The binder covers a surface of a Burkholderiales C40 family peptidase made mostly of loops, together with nearby strands and a helical stretch bearing aromatic side chains. It is a 63-residue minibinder that reaches this surface mainly through its first and third helices.

Target sequence: MPVDQSIAAVSGAGIAAKAIEVAGAAAGKPYTWGGKTTAGFDCSGFVSYIFAALFANASASYQMNVAGYKTSTLFEDVEDADKKPGDIVIFPASGGAPNHIGIVLDSVTWIGSQSSTGVKDVKFSNPYWGERTRKIRRPCGLSTVAMNAGRGVLSAATVMA

Starting binder sequence: DDEVNAALEAFFQTGFKSKAEMLAKAKDFWKKIGHKMSPKQRKLFKGYVKYMNGDDDDFDFFW

Co-folded model of the target and the binder:
């Protein structure tokens, strides 16, 4: 379901909640190279779907691959210890392991569309993913009202898209 | 090593149909490629196999 265009007031908690909702809609669907819908996602397709739905006035700006998310000015770098729900986690390619991206759900869990599992939540302490170098980035432009309230969805004033 | 990197990439992107298939393919991969992997690559590979097996640290692996 598309989100209201005024949702420029999106919070980190709201992003995490959307990721969980979309994961439910994609349950049982395989990882799909180039996939950008709940019929099947690749890793960046999952992330892009979530941000496009929540930032509908700027949805085209969130049609990026992993490399795009790594450098995009729509996000700011965050220290790993300060990661919060709604941040993105990026795993750069290294030593045969391909690049990957997901959404932080909380301090111990993230969610992403993996080639081996499809969309699935994963602990940061996972034996594989925990050994991967990672970068945390936070979406810019989150609502001042939602950020002040610490809530997922705005009830009031819309900030710019 | 480009050959090792490519083999690992293909392995990590495989959609195995079962734990048994994954373990059999991992065992074969380890036998053929394991000695060519760097220490970091070996650690990633072992972590991946443990992850796909369900985080059972008590399981005796073939390495």
């Amino acid at each position: 379901m598309p989100v209201d265009q005024s949702i420029a007031a999106v919070s980190g908690a709201g992003i995490a909640a959307k990721a969980i909702e979309v994961a439910g809609a994609a349950a049982g669907k395989p990882y799909t190279w180039g996939g950008k819908t709940t019929a099947g996602f690749d890793c960046s397709g999952f992330v892009s779907y979530i941000f496009a739905a929540l930032f509908a006035n700027a949805s085209a700006s969130y049609q990026m691959n992993v490399a795009g998310y790594k450098t995009s000015t729509l996000f700011e770098d965050v220290e790993d210890a300060d990661k919060k729900p709604g941040d993105i986690v990026i795993f750069p390619a290294s030593g045969g392991a391909p690049n990957h991206i997901g959404i932080v759900l909380d301090s111990v869990t993230w969610i992403g569309s993996q080639s081996s599992t499809g969309v699935k939540d994963v602990k940061f302490s996972n034996p594989y993913w925990g050994e991967r170098t990672r970068k945390i980035r936070r979406p810019c432009g989150l609502s001042t009202v939602a950020m002040n309230a610490g809530r997922g969805v705005l009830s009031a004033a819309t900030v710019m898209a | 090593d480009d050959e090792v990197n490519a083999a690992l990439e293909a392995f990590f992107q495989t959609g195995f149909k079962s734990k048994a298939e994954m373990l059999a393919k991992a065992k074969d991969f380890w036998k053929k490629i394991g000695h060519k992997m760097s220490p970091k690559q070996r650690k990633l590979f072992k972590g991946y196999v443990k992850y796909m097996n369900g985080d059972d640290d008590d399981f005796d692996f073939f390495w």

All structures and changes in binding here come from computation, not experiment. Every mutation is in the binder, and each candidate is built on and compared with the current lead, initially the starting design.

## Candidate 1: Y51N

Y51N is predicted to be strongly deleterious. In helix 3, Tyr51 hydrogen-bonds to the target's Gln114 and lies against Asn126, Tyr128 and Trp129. Asparagine probably lacks the reach and aromatic surface to do both, and no reliable complex emerges.

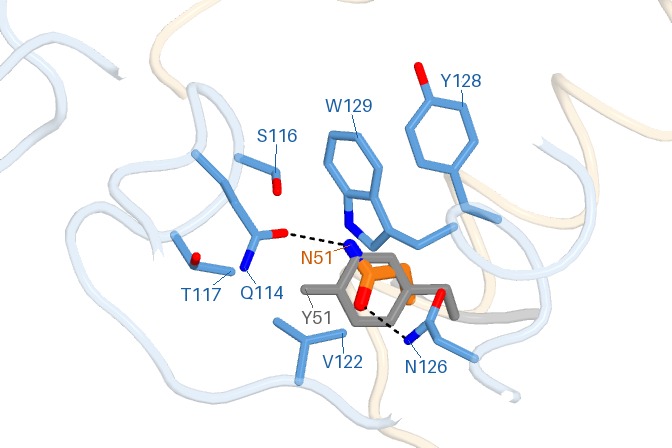
Y51N near target Gln114, Asn126, Tyr128 and Trp129, with the old side chain gray, the new one orange and target residues blue. These views use one predicted model apiece and draw its polar contacts as dashes; a bond that most other predictions lack is treated as absent in the text.

## Candidate 2: L8I

The prediction for L8I is strongly deleterious too. Leu8, in helix 1, rests on the target's Gly96, whereas the isoleucine variant has no dependable placement. Glycine offers only backbone to lean on, so side-chain shape may matter closely here.

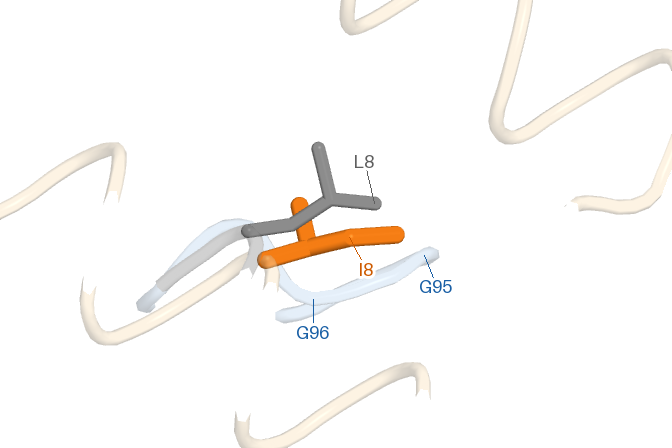
L8I beside target Gly95 and Gly96.

## Candidate 3: Q13N

Q13N comes out as strongly deleterious in the prediction. Gln13, in helix 1, contacts the target's Pro98. Asparagine keeps the amide but is one carbon shorter, perhaps fitting the proline less well, and the binding mode becomes uncertain.

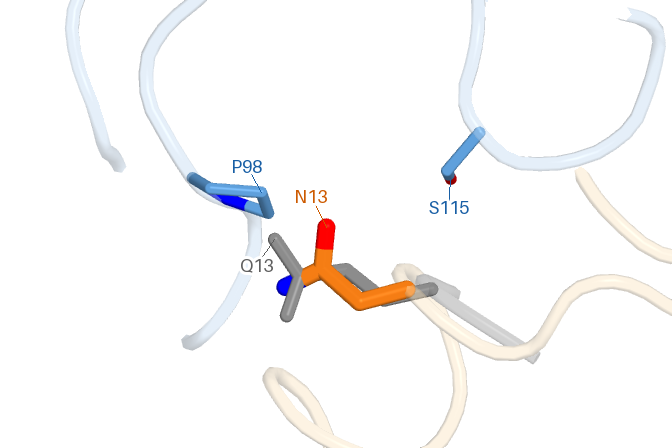
Q13N near target Pro98 and Ser115.

## Candidate 4: E9K, K43H, L44R

Together, E9K, K43H and L44R are predicted to be strongly deleterious. In the lead, Glu9 makes a backbone hydrogen bond with target Gly96, Lys43 forms a salt bridge with Glu131, and Leu44 meets Tyr128 and Arg132. The variant cannot be placed confidently. Weakening the salt bridge or setting arginine beside arginine could each be responsible.

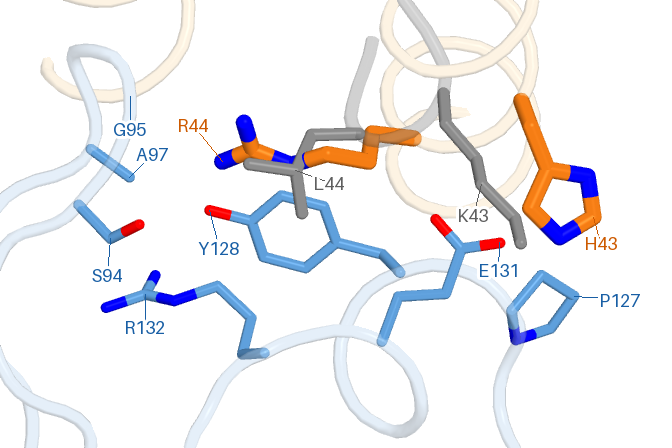
L44R and K43H near target Tyr128, Glu131 and Arg132.

## Candidate 5: Y48F

Y48F is predicted to be beneficial and becomes the current lead. The ring in helix 3 keeps its contact with target Tyr128 and now also touches Ser116. The hydroxyl had no evident partner on the target, so removing it may spare the cost of burying a polar group.

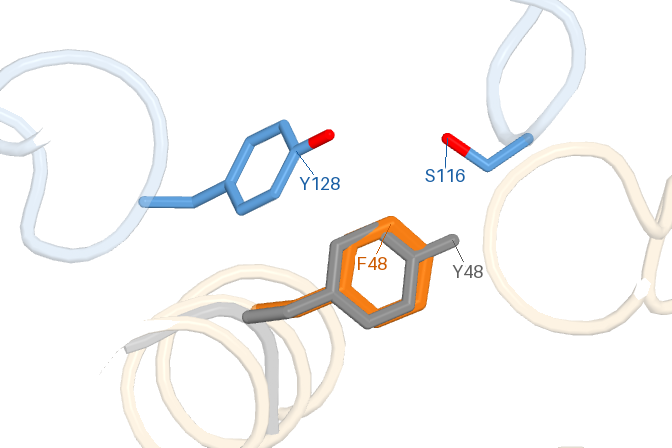
Y48F with target Ser116 and Tyr128.

## Candidate 6: G15P, K43E, L44T

A strongly deleterious effect is predicted for G15P, K43E and L44T, with no trustworthy complex. Gly15, in a binder loop, only grazes target Ser115, but proline restricts the backbone. Glutamate at 43 would repel target Glu131, and threonine offers Tyr128 and Arg132 less surface than leucine. These effects cannot be separated.

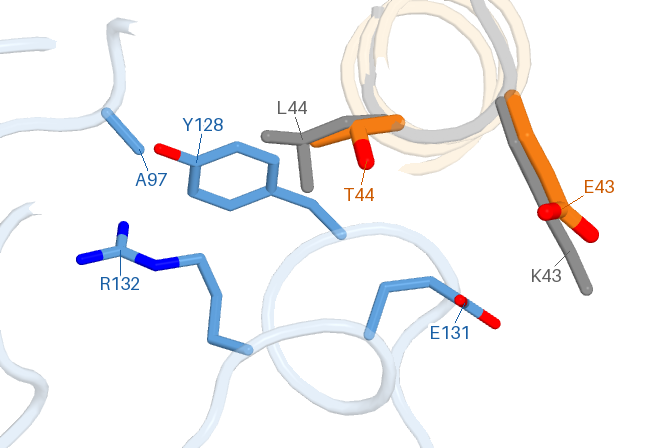
L44T and K43E, overlaid on the earlier design's pose, near target Tyr128, Glu131 and Arg132.

## Candidate 7: L8Y, K50R, Y51N

Combining L8Y, K50R and Y51N is predicted to be strongly deleterious. The lead's Leu8 sits on target Gly96, Lys50 brushes Pro127, and Tyr51 bonds to Gln114; the variant's position is unresolved. Y51N did comparable damage alone, so little can be learned about its companions.

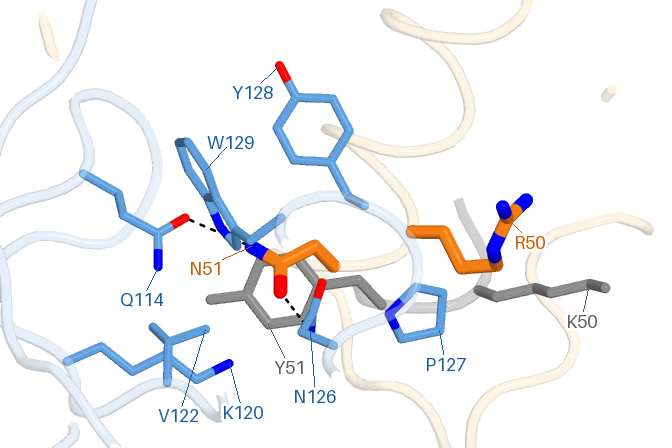
Y51N and K50R near target Gln114, Asn126, Pro127, Tyr128 and Trp129.

## Candidate 8: F12T, L44A, G47D

F12T, L44A and G47D are computed to be strongly deleterious, leaving no credible pose. Phe12, in helix 1, spans target Gly96, Ala97, Pro98 and Tyr128, while Leu44 also meets Tyr128. Shrinking both probably strips away nonpolar contact, and aspartate adds charge where Gly47 skims Pro127 and Tyr128.

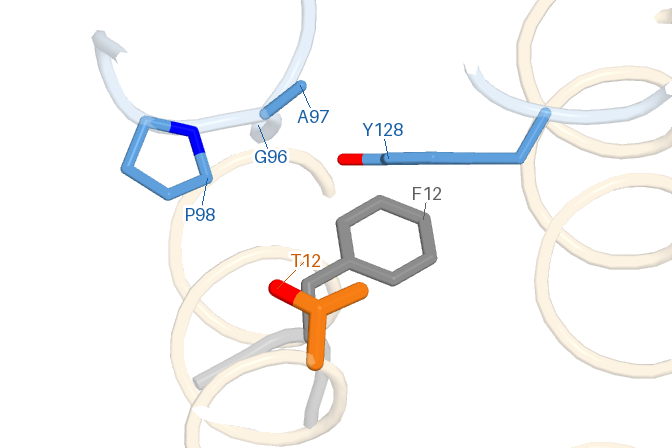
F12T, overlaid on the earlier design's pose, with target Gly96, Ala97, Pro98 and Tyr128.

## Candidate 9: Q13H

Q13H is predicted to be deleterious, though less so than Q13N. Histidine retains glutamine's contact with target Pro98 and adds Ser115, so the contacts do not explain the decline. Gln13 stays.

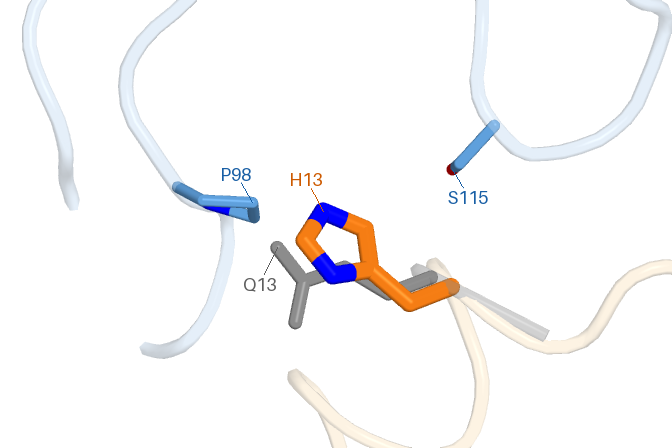
Q13H beside target Pro98 and Ser115.

## Candidate 10: N5D, R42K, D55E

The set N5D, R42K and D55E is predicted to be beneficial, and all three enter the current lead. Asp5 lies against target Gly95 and Gly96 as asparagine did, and neither residue at 42 engages the target consistently. Loop residue Asp55 has no stable contact in the preceding lead, whereas the longer Glu55 hydrogen-bonds to target Asn126 and touches Pro127. That reach is a plausible contributor, but it is not tested alone.

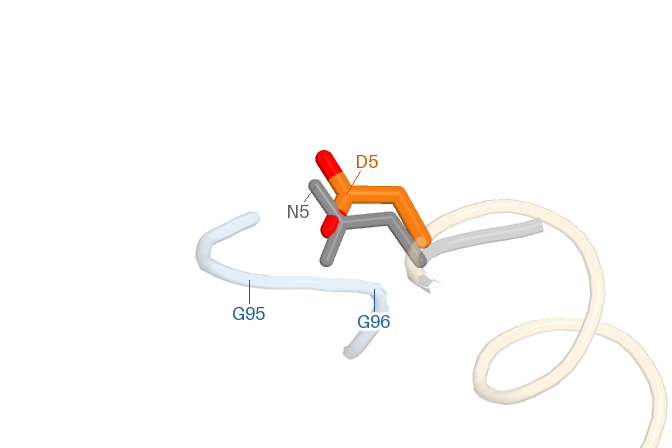
N5D beside target Gly95 and Gly96.

## Candidate 11: F48D

For F48D, the predicted effect is strongly deleterious. Phe48 nestles against target Ser116 and Tyr128, while the aspartate variant finds no reliable position. As with Y48F, the result suggests that this site prefers a nonpolar ring to polar groups.

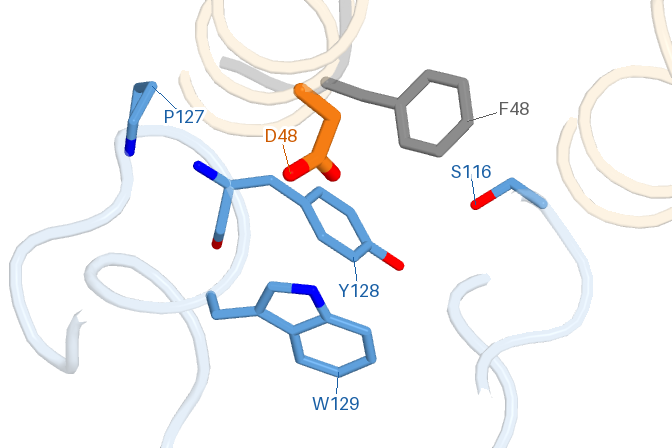
F48D, overlaid on the earlier design's pose, near target Ser116, Pro127, Tyr128 and Trp129.

## Candidate 12: D5E, L8F, G15E

D5E, L8F and G15E are jointly predicted to be strongly deleterious, and the arrangement of the complex is uncertain. Asp5 and Leu8 lie along the target's Gly95–Gly96 loop, and Gly15 is at the fringe of Ser115. All three grow larger, so crowding is possible, though no single cause is established.

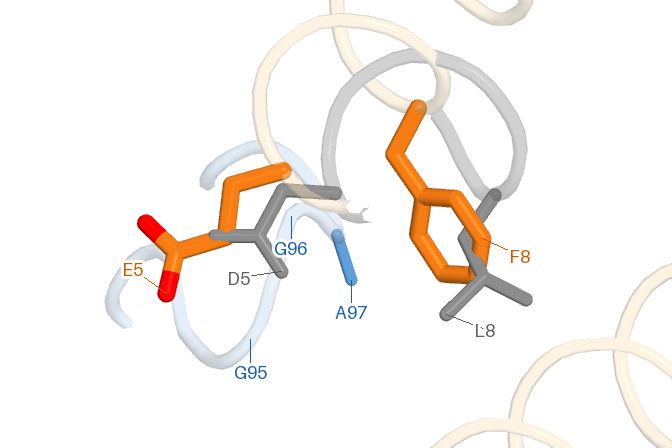
D5E and L8F near target Gly95, Gly96 and Ala97.

## Candidate 13: K50Y, Y51H, E55D

With K50Y, Y51H and E55D, the prediction is strongly deleterious and no convincing complex forms. In the lead, Lys50 and Glu55 touch target Pro127, Glu55 bonds to Asn126, and Tyr51 bonds to Gln114. Histidine and aspartate may both be too short for those bonds.

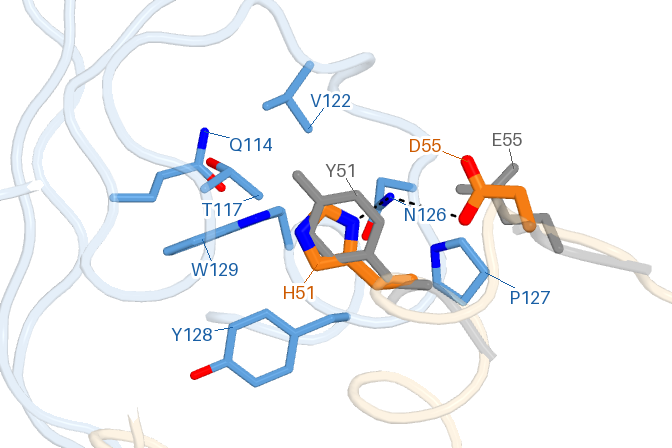
Y51H and E55D near target Gln114, Asn126, Pro127, Tyr128 and Trp129.

## Candidate 14: T14L

T14L is predicted to be strongly deleterious. Loop residue Thr14 only skirts target Ser116, and leucine makes no lasting contact. Elsewhere, binder Leu8 leaves Gly96 and Gln41 loses its hydrogen bond to the Gly95 backbone, while Asp5 gains one to the Gly96 backbone and Leu44 reaches Gly95. The effect may be indirect, through a shifted fit along the glycine loop.

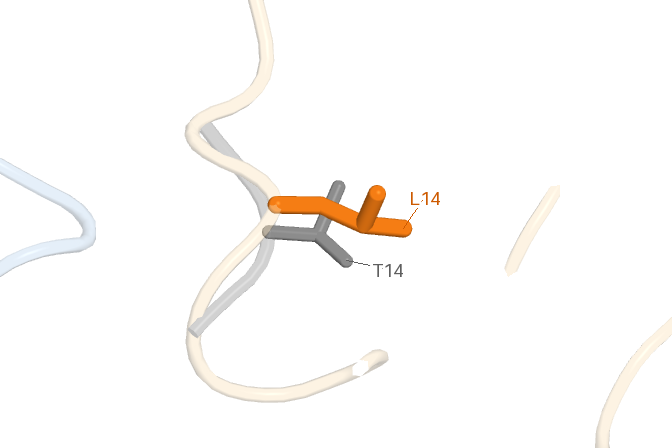
T14L, with no target residue close enough to be drawn.

## Candidate 15: D5T, Y51S, E55L

D5T, Y51S and E55L give a strongly deleterious prediction. Thr5 has only slight contact with target Gly95 and Gly96. Ser51 hydrogen-bonds to Asn126 but gives up Gln114, Tyr128 and Trp129, and Leu55 keeps Pro127 without the Asn126 bond. Binder Gln41 also loses its bond to Gly95. The new serine bond apparently cannot offset these losses.

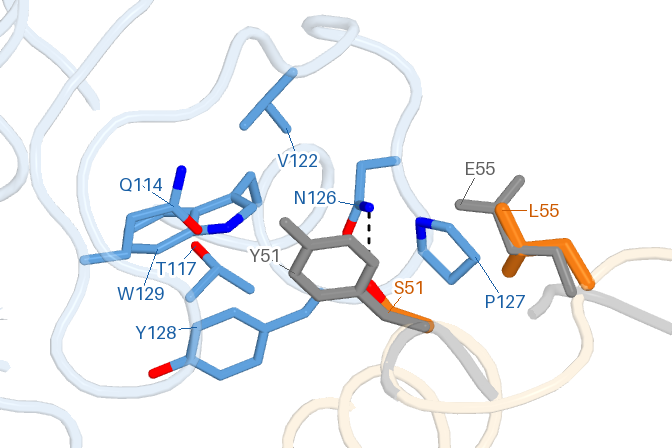
Y51S and E55L near target Gln114, Asn126, Pro127, Tyr128 and Trp129.

## Candidate 16: L8M, L44F, E55N

L8M, L44F and E55N are expected to be strongly deleterious, with no well-defined pose. The leucines they replace fit against target Gly96 and against Tyr128 and Arg132, and Glu55 bonds to Asn126. Both leucine replacements remain hydrophobic, so altered shape or the shorter residue at 55 may be the problem.

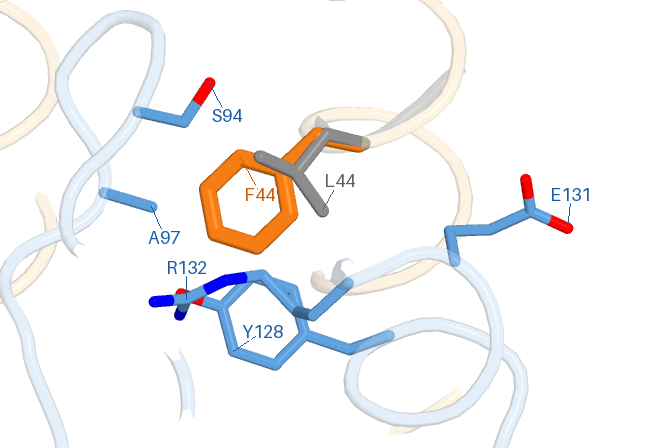
L44F, overlaid on the earlier design's pose, near target Tyr128, Glu131 and Arg132.

## Candidate 17: E9S, F12Y, G15R

E9S, F12Y and G15R are predicted to be beneficial and join the current lead. Ser9 gives up glutamate's contact with target Pro98 but keeps the backbone hydrogen bond to Gly96, which needs no particular side chain. Tyr12 preserves the contacts with Gly96, Ala97 and Tyr128 and touches Pro98, as phenylalanine did in earlier leads. Where Gly15 hardly reached Ser115, Arg15 extends across Ser116 and Thr117. That added surface may help, but the credit is shared.

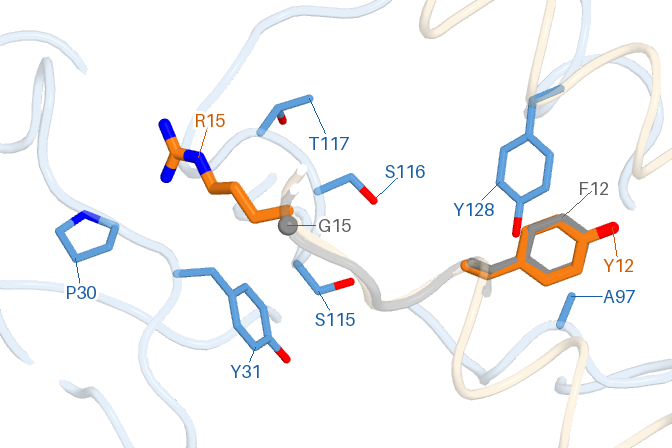
F12Y and G15R near target Ala97, Ser115, Ser116, Thr117 and Tyr128.

## What the predictions favor

Candidate 17 is the best design overall, carrying N5D, E9S, F12Y, G15R, R42K, Y48F and D55E. It is predicted to bind far better than the start, with a confidently modelled interface.

Final binder sequence: DDEVDAALSAFYQTRFKSKAEMLAKAKDFWKKIGHKMSPKQKKLFKGFVKYMNGEDDDFDFFW

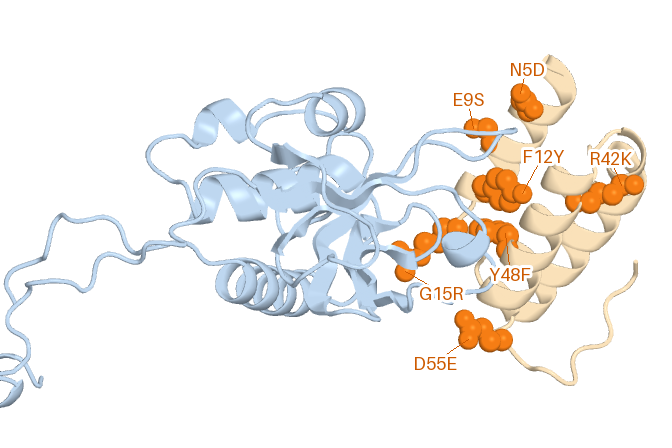
The final complex, with the target pale blue, the binder pale orange and side chains that differ from the start as orange spheres.

The predictions favor surrounding the target's Tyr128 with aromatic rings at binder positions 12, 48 and 51, plus leucine at 44. Single mutations give the clearest support for phenylalanine at 48 and for tyrosine at 51, which also reaches target Gln114.

Along the target's Gly95–Pro98 loop, they favor Leu8, Gln13 and hydrogen bonds to the target backbone from Gln41 and the main chain at 9. At the edges, the best design has Lys43 pairing with target Glu131, Glu55 reaching Asn126 and Arg15 covering Ser116 and Thr117, although none is tested in isolation.

The changes to avoid are shrinking the aromatic residues, putting charge at 48, and replacing Thr14 with leucine. Even conservative swaps at 8 and 13 are predicted to weaken binding greatly, and every candidate that replaces Leu44 fares poorly, though always alongside other mutations.